# Mutations in a minibinder against a Bifidobacterium YraN family protein

The binder covered a surface near the target's C-terminus, made up of one face of a helix, an arginine-bearing loop and the strand that follows it. The target was a YraN family protein from an unclassified Bifidobacterium, and the binder was a helical minibinder of 81 residues.

Target sequence: MNTQISAAQQRQTTTCFGGSTNTDDNTVLNDTDLNSTASEGLLAELEEELAMPDLSAKQLGKIGEQYAAAWLAQLGWHVLARNWSTRFGELDIIMMTPEHIVVFVEVKTRRTQRYGSPQEAITPHKQANLHHAGALWLAGPGKSIRRTGIRFDAMSILLEGNRPRVQHIPGAF

Starting binder sequence: MNFFEVIRDMDREELMKALDKMREEYKGYKVDPEIRRFIKKAFKEVEKKLEENPDGDGDLDDLRMAMADLMIYFEIMFRAQ

Computed backbone of the complex, before any changes:
């Protein structure tokens, strides 16, 4: 029975906005211009990391989330938080669009479609959990962030050939 | 969704009607206790902004922002059903 309020129920994560207020401190890749015009060099570095052999699924997912955030940042979006945990689950990336829409982005990274269907779905149960987690974020860390709306997006990153292929589905869930 | 855009042209009376409608709809929802506390707080913020501008004169943007926030929580609550 976990009825305590959000700050006590959530795992603190180190992010640009959720755990660090100084975007210039170097933790992971989120503090190297992800909230500015990201350099093509950052995406290239992440592509090299994604191509490394012997990455575990966990490592691949982590690097894929960094790639997704950098990819969206080049569109003018900026990172509000990453890997924000609640009792309902983890929000992969939380972004702000130039129009002040807060977007919760679920990221899935795959190496190949050799054995499986290309279809990836966020289950109804996971969707409900991510919606709950979004509500907790908006009421907690996102309370002071001026916003005009929300959206839940999915991103798929397929590692084929020399460069990742990104599929971004706005309003996916 | 950009909820501020949806209500940006509503006057005070229209916003009050929307609030009353949302209050009635809320009675029919099954709401997680933690989210319920936040929604009730959002309702109170809209009521506070209404009281701060009882005649609807002047700028309603603070009231509209509070209403948009309430609508955001309603949307998430509905989707979490």
């Amino acid at each position: 029975m976990n009825t305590q309020i959000s700050a006590a129920q959530q795992r603190q994560t180190t992010t640009c906005f959720g755990g660090s207020t100084n975007t210039d401190d170097n933790t992971v890749l989120n503090d190297t211009d992800l909230n500015s015009t990201a350099s093509e060099g950052l995406l290239a570095e992440l592509e090299e990391e994604l191509a490394m052999p012997d990455l575990s699924a966990k490592q691949l997912g982590k690097i894929g989330e960094q790639y997704a955030a950098a990819w969206l940042a080049q569109l003018g979006w900026h990172v509000l938080a990453r890997n924000w945990s609640t009792r309902f689950g983890e929000l992969d990336i939380i972004m702000m669009t130039p129009e002040h829409i807060v977007v919760f982005v679920e990221v899935k990274t795959r190496r190949t479609q050799r054995y499986g269907s290309p279809q990836e779905a966020i289950t109804p149960h996971k969707q409900a959990n991510l919606h709950h987690a979004g509500a907790l974020w908006l009421a907690g860390p996102g309370k002071s962030i001026r916003r005009t709306g929300i959206r839940f997006d999915a991103m798929s990153i397929l590692l084929e050939g020399n460069r990742p292929r990104v599929q971004h589905i706005p309003g996916a869930f | 969704m950009n909820f501020f855009e949806v209500i940006r042209d509503m006057d005070r009376e229209e916003l009050m009607k929307a609030l009353d409608k949302m209050r009635e709809e809320y009675k029919g929802y099954k709401v997680d206790p933690e989210i319920r506390r936040f929604i009730k707080k959002a309702f109170k913020e809209v009521e506070k902004k209404l009281e701060e501008n009882p005649d609807g004169d002047g700028d309603l943007d603070d009231l509209r922002m509070a209403m948009a926030d309430l609508m955001i929580y309603f949307e998430i609550m509905f989707r979490a059903q």

In the starting design, the binder's N-terminus ran alongside target residues Thr148 to Ile150, while its third and fourth helices lay against the target helix spanning His131 to Ala139. Each round mutated the reference, meaning the best binder up to that point. All structures and changes in binding described here were computed predictions, and none was measured.

## Round 1: Ile35Ser/Arg37Met

Ile35Ser/Arg37Met in the binder was expected to lower affinity sharply. Ile35 had rested against target His132 and Ala135, whereas Arg37 had no stable contact. The variant could not be placed reliably on the target and was dropped. A small polar serine may have left the target helix without hydrophobic cover, although the two mutations were not separated.

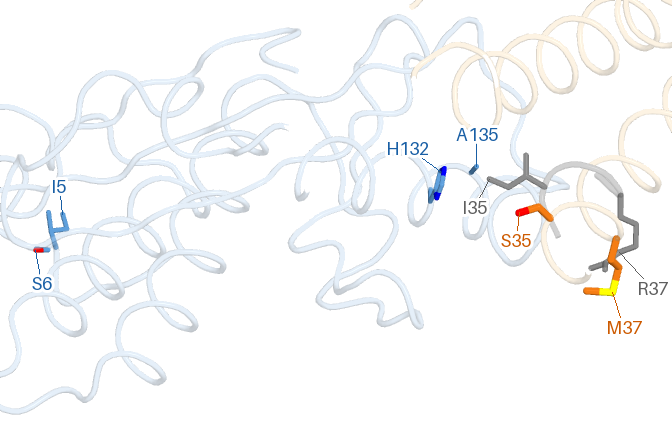
Ile35Ser/Arg37Met is shown near target His132 and Ala135, with old side chains in gray, new ones in orange and target residues in blue. These views use one predicted model apiece and draw its polar contacts as dashes; the discussion ignores those that don't recur across predictions.

## Round 2: Glu34Thr/Ile72Leu

Glu34Thr/Ile72Leu likely made a far poorer binder than the reference. Glu34 had formed a salt bridge with target Arg87 and touched target Leu136, and Ile72 had sat against target Gly149 and Ile150. No dependable model of the new complex emerged. Loss of the charge, a change in shape against the strand, or both could have been responsible, and the starting design was retained.

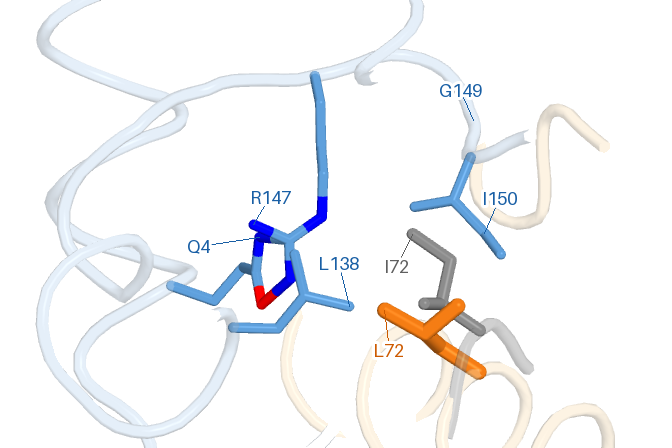
Ile72Leu is shown with target Leu138, Arg147, Gly149 and Ile150.

## Round 3: Met1Gln/Ile76Arg

Met1Gln/Ile76Arg yielded a binder predicted to grip the target much less firmly. Met1 had made a backbone hydrogen bond to target Ile150, and Ile76 had nestled among target His131, Ala135 and Ile150. The variant's placement was uncertain, and it was discarded. Glutamine could in principle keep a backbone bond, so the long, charged arginine in a largely nonpolar site was the likelier, though unproven, cause.

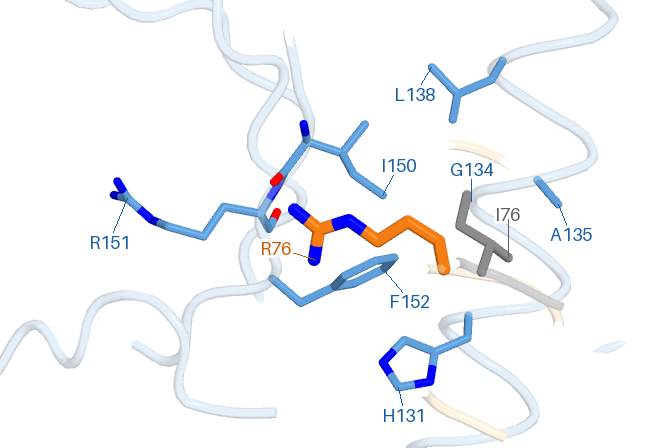
Ile76Arg is overlaid on the earlier design's pose, near target His131, Ala135, Ile150 and Phe152.

## Round 4: Tyr73Thr/Ile76Val

With Tyr73Thr/Ile76Val, the binder's modelled hold on the target was essentially unchanged. Tyr73 had leaned on target Leu138 and Ala139 and hydrogen-bonded to their backbone, but threonine made no lasting contact. Val76 kept target Ala135 and Ile150 while losing His131. New contacts from binder Phe38 to target Leu138, and from binder Ile72 to target Arg147 and Thr148, may have compensated. The reference stayed the same.

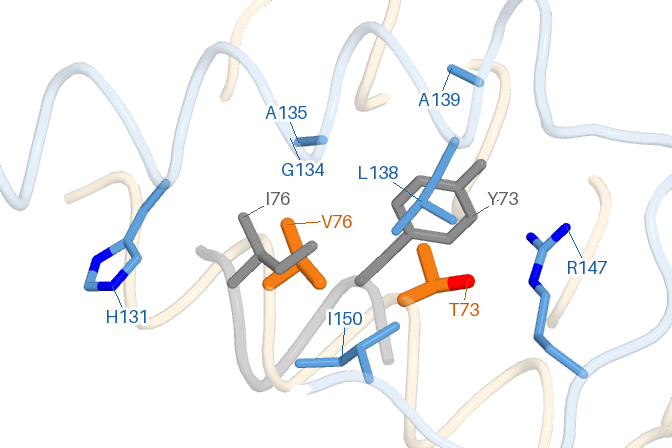
Tyr73Thr/Ile76Val is shown with target His131, Ala135, Leu138, Ala139 and Ile150.

## Round 5: Phe4Tyr/Ile76Leu

The prediction for Phe4Tyr/Ile76Leu was a probable gain in affinity. Tyr4 preserved both the backbone hydrogen bond and the packing that phenylalanine had made with target Thr148. Leu76 retained target His131, Ala135 and Ile150 and also reached Phe152. Leucine branches farther from the backbone than isoleucine, which may have suited this pocket, but its contribution was not isolated. Both mutations entered the reference.

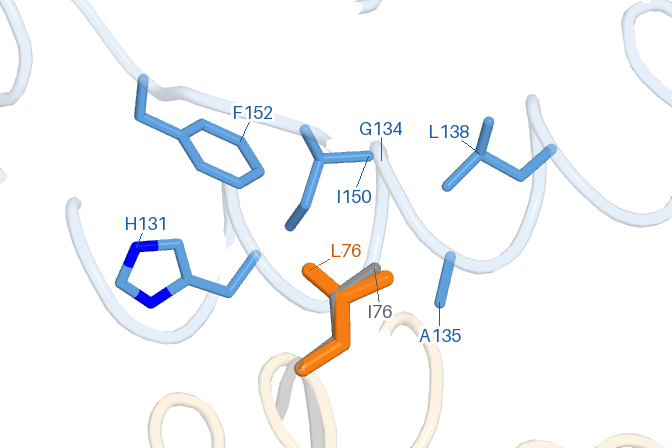
Ile76Leu is shown with target His131, Ala135, Ile150 and Phe152.

## Round 6: Leu76Ala

Leu76Ala was expected to lower affinity. Alanine still touched target Ala135 and made a backbone hydrogen bond to target His131, but gave up leucine's packing against target His131, Ile150 and Phe152. Binder Phe38 also lost target Leu136. A new salt bridge from binder Asp32 to target Arg87 and a contact from binder Glu75 to target Ile150 apparently fell short of compensating in this design, and Leu76 was kept.

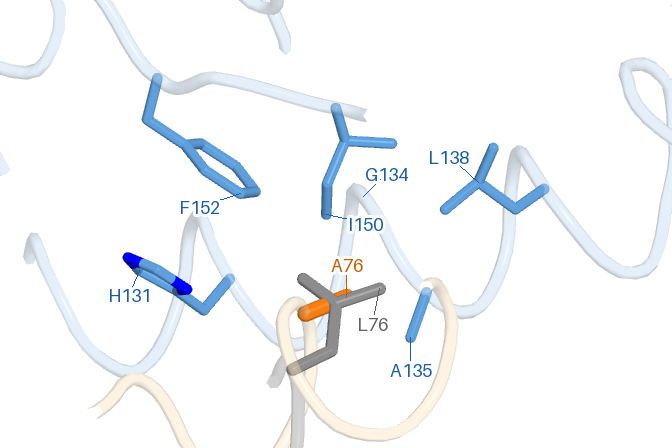
Leu76Ala is shown with target His131, Ala135, Ile150 and Phe152.

## Round 7: Tyr4Asn/Leu76Ile

Tyr4Asn/Leu76Ile likely gave a much poorer binder than the reference. Asn4 stayed against target Thr148 without the backbone hydrogen bond, and binder Asn2 lost its contacts with target Ile101 and Thr148. Ile76 reached neither target Ile150 nor Phe152. This rejected variant differed from the starting design only at position 4, yet trailed the reference by more, suggesting that asparagine unsettled the N-terminal pairing.

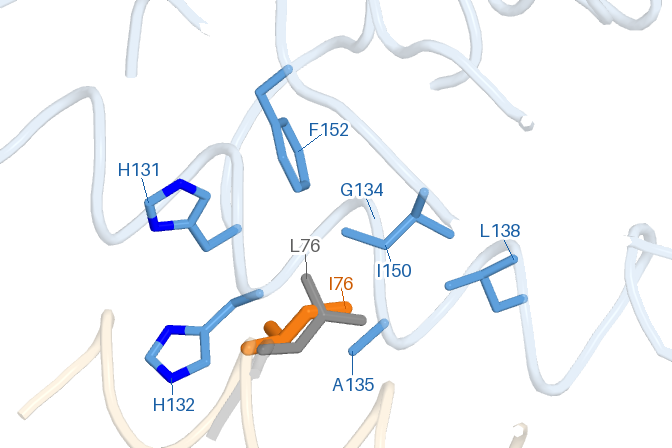
Leu76Ile is shown with target His131, Ala135, Ile150 and Phe152.

## Round 8: Ile72Met

Ile72Met yielded a binder predicted to grip less firmly. Methionine maintained the contacts with target Gly149 and Ile150 and extended to Arg147 and Thr148, so the contacts did not explain the loss. The cost of ordering a more flexible side chain was one possibility. Ile72 remained in the reference.

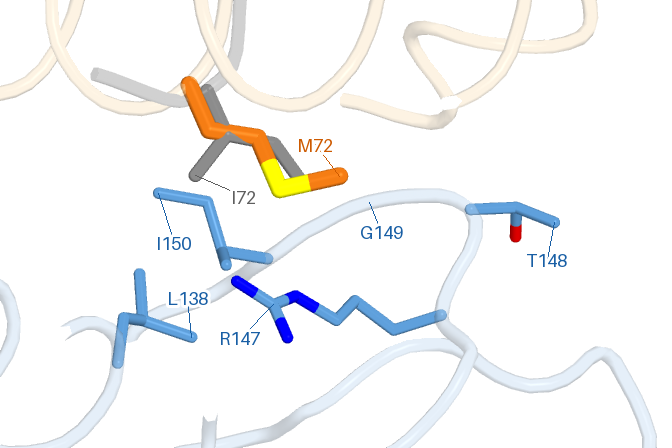
Ile72Met is shown with target Arg147, Thr148, Gly149 and Ile150.

## Round 9: Tyr4Phe/Asp61Glu

With Tyr4Phe/Asp61Glu, the computed hold on the target loosened. Phe4 made the same backbone bond and packing with target Thr148 as tyrosine, and Glu61 preserved aspartate's salt bridge to target Arg146. The contacts left it unclear whether the missing hydroxyl or the longer acid mattered, and neither mutation was adopted.

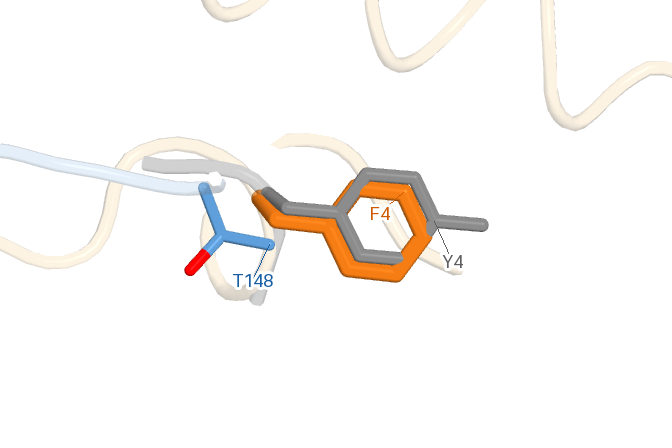
Tyr4Phe is shown beside target Thr148.

## Round 10: Ile35Phe/Phe38Ile

The prediction for Ile35Phe/Phe38Ile was a large gain in affinity. In the reference, Ile35 had touched only target His132, whereas Phe35 spanned target Phe88, His132 and Leu136. The smaller Ile38 kept target Ala139 and relinquished Leu136. The exchange moved the aromatic ring about one helical turn, plausibly to a place where it fitted the target better.

Elsewhere, binder Asp32 formed a salt bridge with target Arg87, binder Met77 met target Ala135, and binder Asn2 settled against target Thr148. Binder Arg79 lost its links to target His131 and Phe173. The mutations were carried forward together, with their separate contributions unknown.

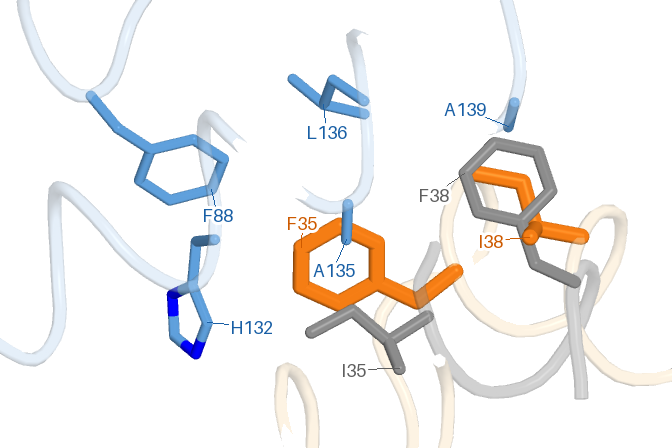
Ile35Phe/Phe38Ile is shown with target Phe88, His132, Leu136 and Ala139.

## Round 11: Asn2Gln/Met65Pro

Asn2Gln/Met65Pro was expected to reduce affinity. Asn2 had touched target Ile101 and Thr148, and Met65 had lain along target Arg146 and Arg147; neither replacement held a stable contact. The backbone bonds from binder Phe3 and Tyr4 to target Thr148 also disappeared, as did the salt bridge from binder Asp61 to target Arg146. Proline may have distorted the fourth helix, or glutamine may have displaced the N-terminus. Both were discarded.

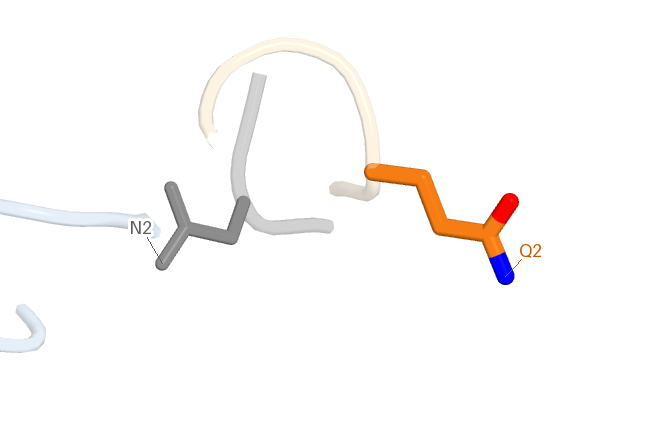
Asn2Gln is shown with the old binder overlaid on the new pose and no target residue near enough to draw.

## Round 12: Ile72Asp

Ile72Asp was likely on par with the reference. Aspartate lost target Gly149, stayed against Ile150 and formed a salt bridge with target Arg147. Binder Tyr4 gained contacts with target Arg147 and Gly149, while binder Met1 lost its backbone bond and Asn2 its packing. The new interactions appeared to balance those lost, and the reference kept Ile72.

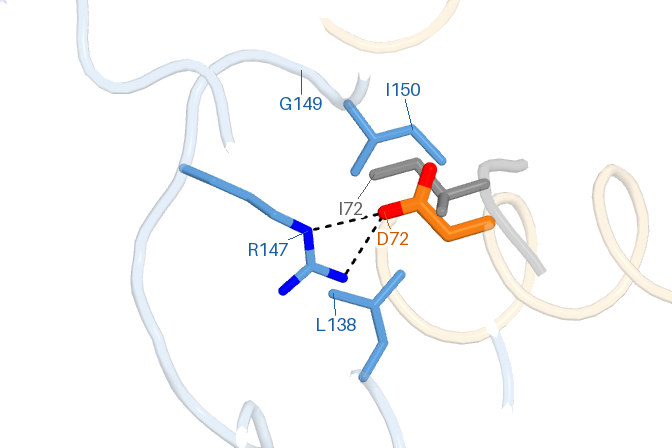
Ile72Asp is shown with target Leu138, Arg147, Gly149 and Ile150.

## Round 13: Met65Tyr

Met65Tyr yielded a binder predicted to grip more firmly. Tyrosine lay against the same target residues as methionine, Arg146 and Arg147, and its flat ring may have offered their side chains a better surface. Binder Asp62 gained a salt bridge to target Arg146, and binder Arg79 regained a backbone hydrogen bond to target His131. Binder Phe35 traded target Phe88 and Leu136 for Ala135, and binder Asn2 left target Ile101. This variant became the reference.

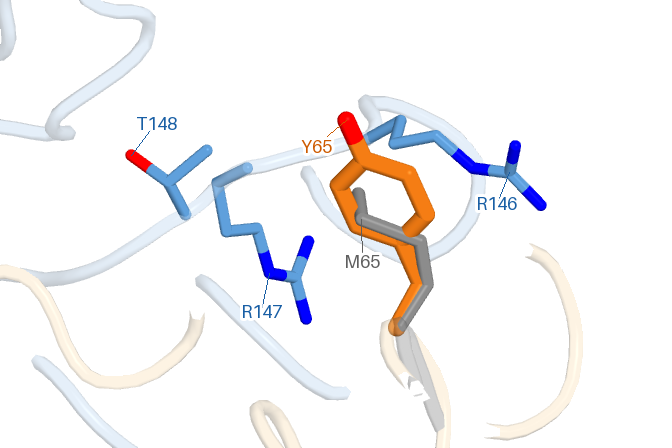
Met65Tyr is shown near target Arg146, Arg147 and Thr148, with the old binder overlaid on the new pose.

## Round 14: Leu76Ala/Met77Ile

With Leu76Ala/Met77Ile, the modelled hold was about the same. Ala76 retained target Ala135 but lost His131 and Phe152. Met77 had lacked a persistent contact in this reference, whereas Ile77 touched target Ala135 and made a backbone hydrogen bond to target His132. Binder Phe35 also recovered target Phe88 and Leu136. These gains may have offset the smaller side chain at position 76, but the pair was not adopted.

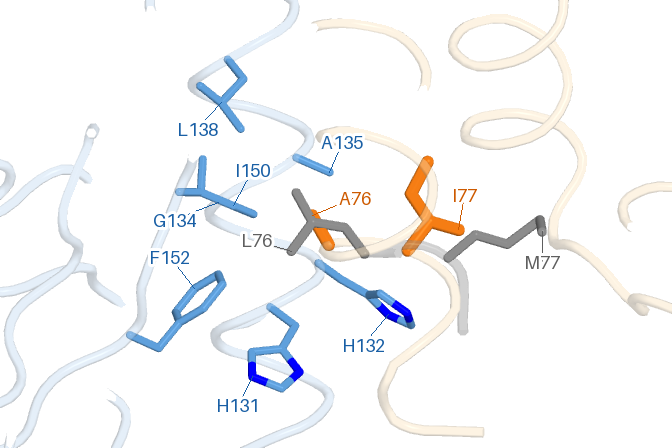
Leu76Ala/Met77Ile is shown with target His131, His132, Ala135 and Phe152.

## Round 15: Leu76Ala

The prediction for Leu76Ala alone was probably no real difference in affinity. Alanine again touched only target Ala135, while binder Phe35 shifted onto target Phe88 and Leu136 and binder Glu75 reached target Ile150. Ile77 was therefore apparently unnecessary for tolerating alanine. The contrast with round 6 suggested that the intervening mutations had made the interface less dependent on Leu76, which was nevertheless retained.

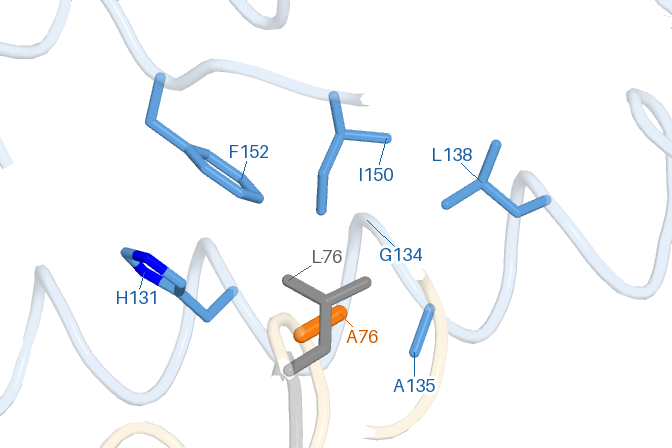
Leu76Ala is shown with target His131, Ala135, Ile150 and Phe152.

## Round 16: Ala68Val/Glu75Phe

Ala68Val/Glu75Phe was expected to leave affinity intact. Ala68 had only grazed target Thr148, and valine made fuller contact. Phe75 reached target Ile150, where glutamate had made no regular contact. However, binder Asn2 lost its hydrogen bond and packing with target Thr148, so the added bulk may simply have exchanged one set of interactions for another. The reference was unchanged.

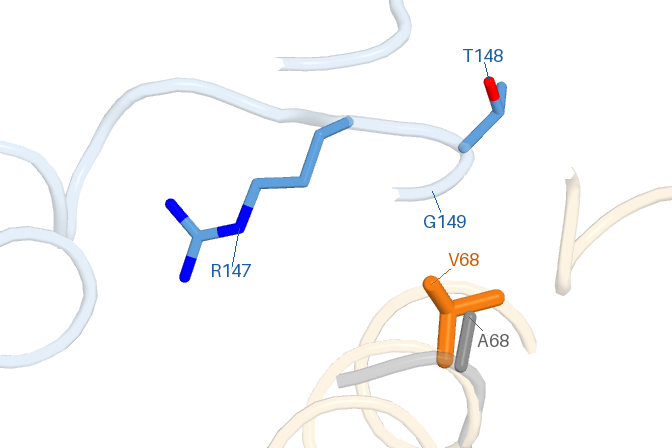
Ala68Val is shown with target Arg147, Thr148 and Gly149.

## Round 17: Ile72Asp/Leu76Ala

Ile72Asp/Leu76Ala likely made a poorer binder than the reference. Asp72 kept target Gly149 and Ile150 and added a salt bridge to target Arg147, while Ala76 lost target His131 and Phe152. Binder Tyr73 lost its contacts with target Ala135 and Arg147, binder Arg79 lost its bond to target His131, and binder Lys41 approached the like-charged target Lys143. Each mutation had been tolerated alone, in rounds 12 and 15, although Ile72Asp was tested before Tyr65 was present. Removing two neighbouring hydrophobic side chains may have been more than the interface could absorb, and the pair was rejected.

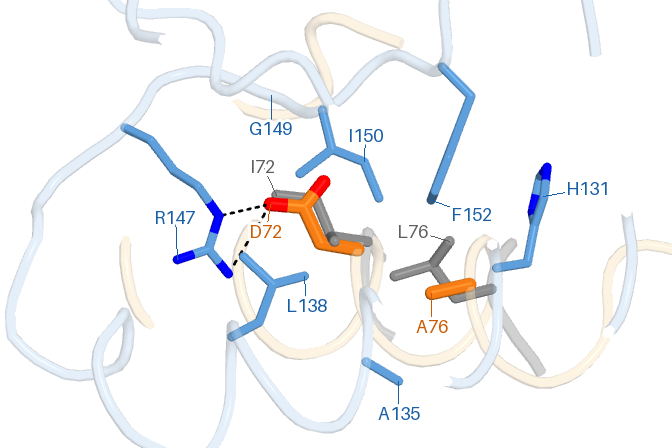
Ile72Asp/Leu76Ala is shown with target His131, Ala135, Arg147, Ile150 and Phe152.

## The final design: Phe4Tyr/Ile35Phe/Phe38Ile/Met65Tyr/Ile76Leu

The best design overall came from round 13 and included the mutations from rounds 5 and 10. It was predicted to bind far better than the starting design, and its interface was modelled with confidence.

Final binder sequence: MNFYEVIRDMDREELMKALDKMREEYKGYKVDPEFRRIIKKAFKEVEKKLEENPDGDGDLDDLRYAMADLMIYFELMFRAQ

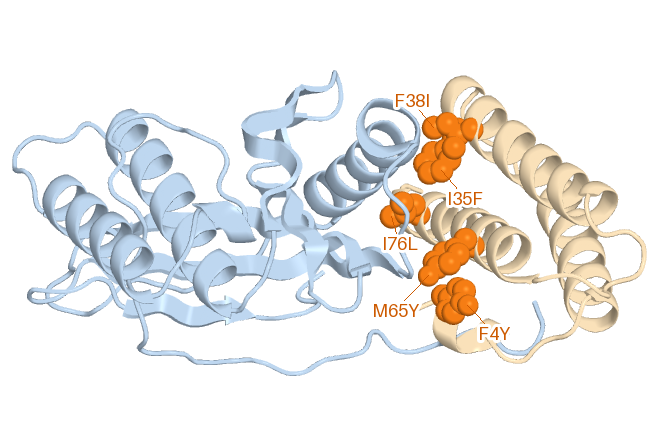
The final complex is shown with the target in pale blue, the binder in pale orange and the side chains that differ from the start as orange spheres.

## What the predictions favored

Against the target helix, the predictions favored hydrophobic binder residues, particularly an aromatic Phe35 paired with a smaller Ile38. Binder Leu76 suited the pocket formed by target His131, Ala135 and Phe152, with binder Ile72 covering the adjacent strand. Binder Tyr73 made extensive contacts, although threonine was tolerated there alongside Val76.

At the target's Arg146 and Arg147, the favored arrangement was an aromatic binder Tyr65 flanked by the acids Asp62 and Asp69. The binder's N-terminal backbone paired with target Thr148 and Ile150, and an aromatic residue at position 4, tyrosine in the best design, appeared to support that pairing.

The predictions disfavored methionine at binder position 72 and the combination of Asp72 with Ala76. Ser35, Arg76, Asn4, Pro65 and loss of the acid at position 34 also appeared worth avoiding, although each was introduced alongside another mutation. Extra contacts did not reliably improve predicted binding, and the cost of shrinking a side chain depended on the rest of the interface.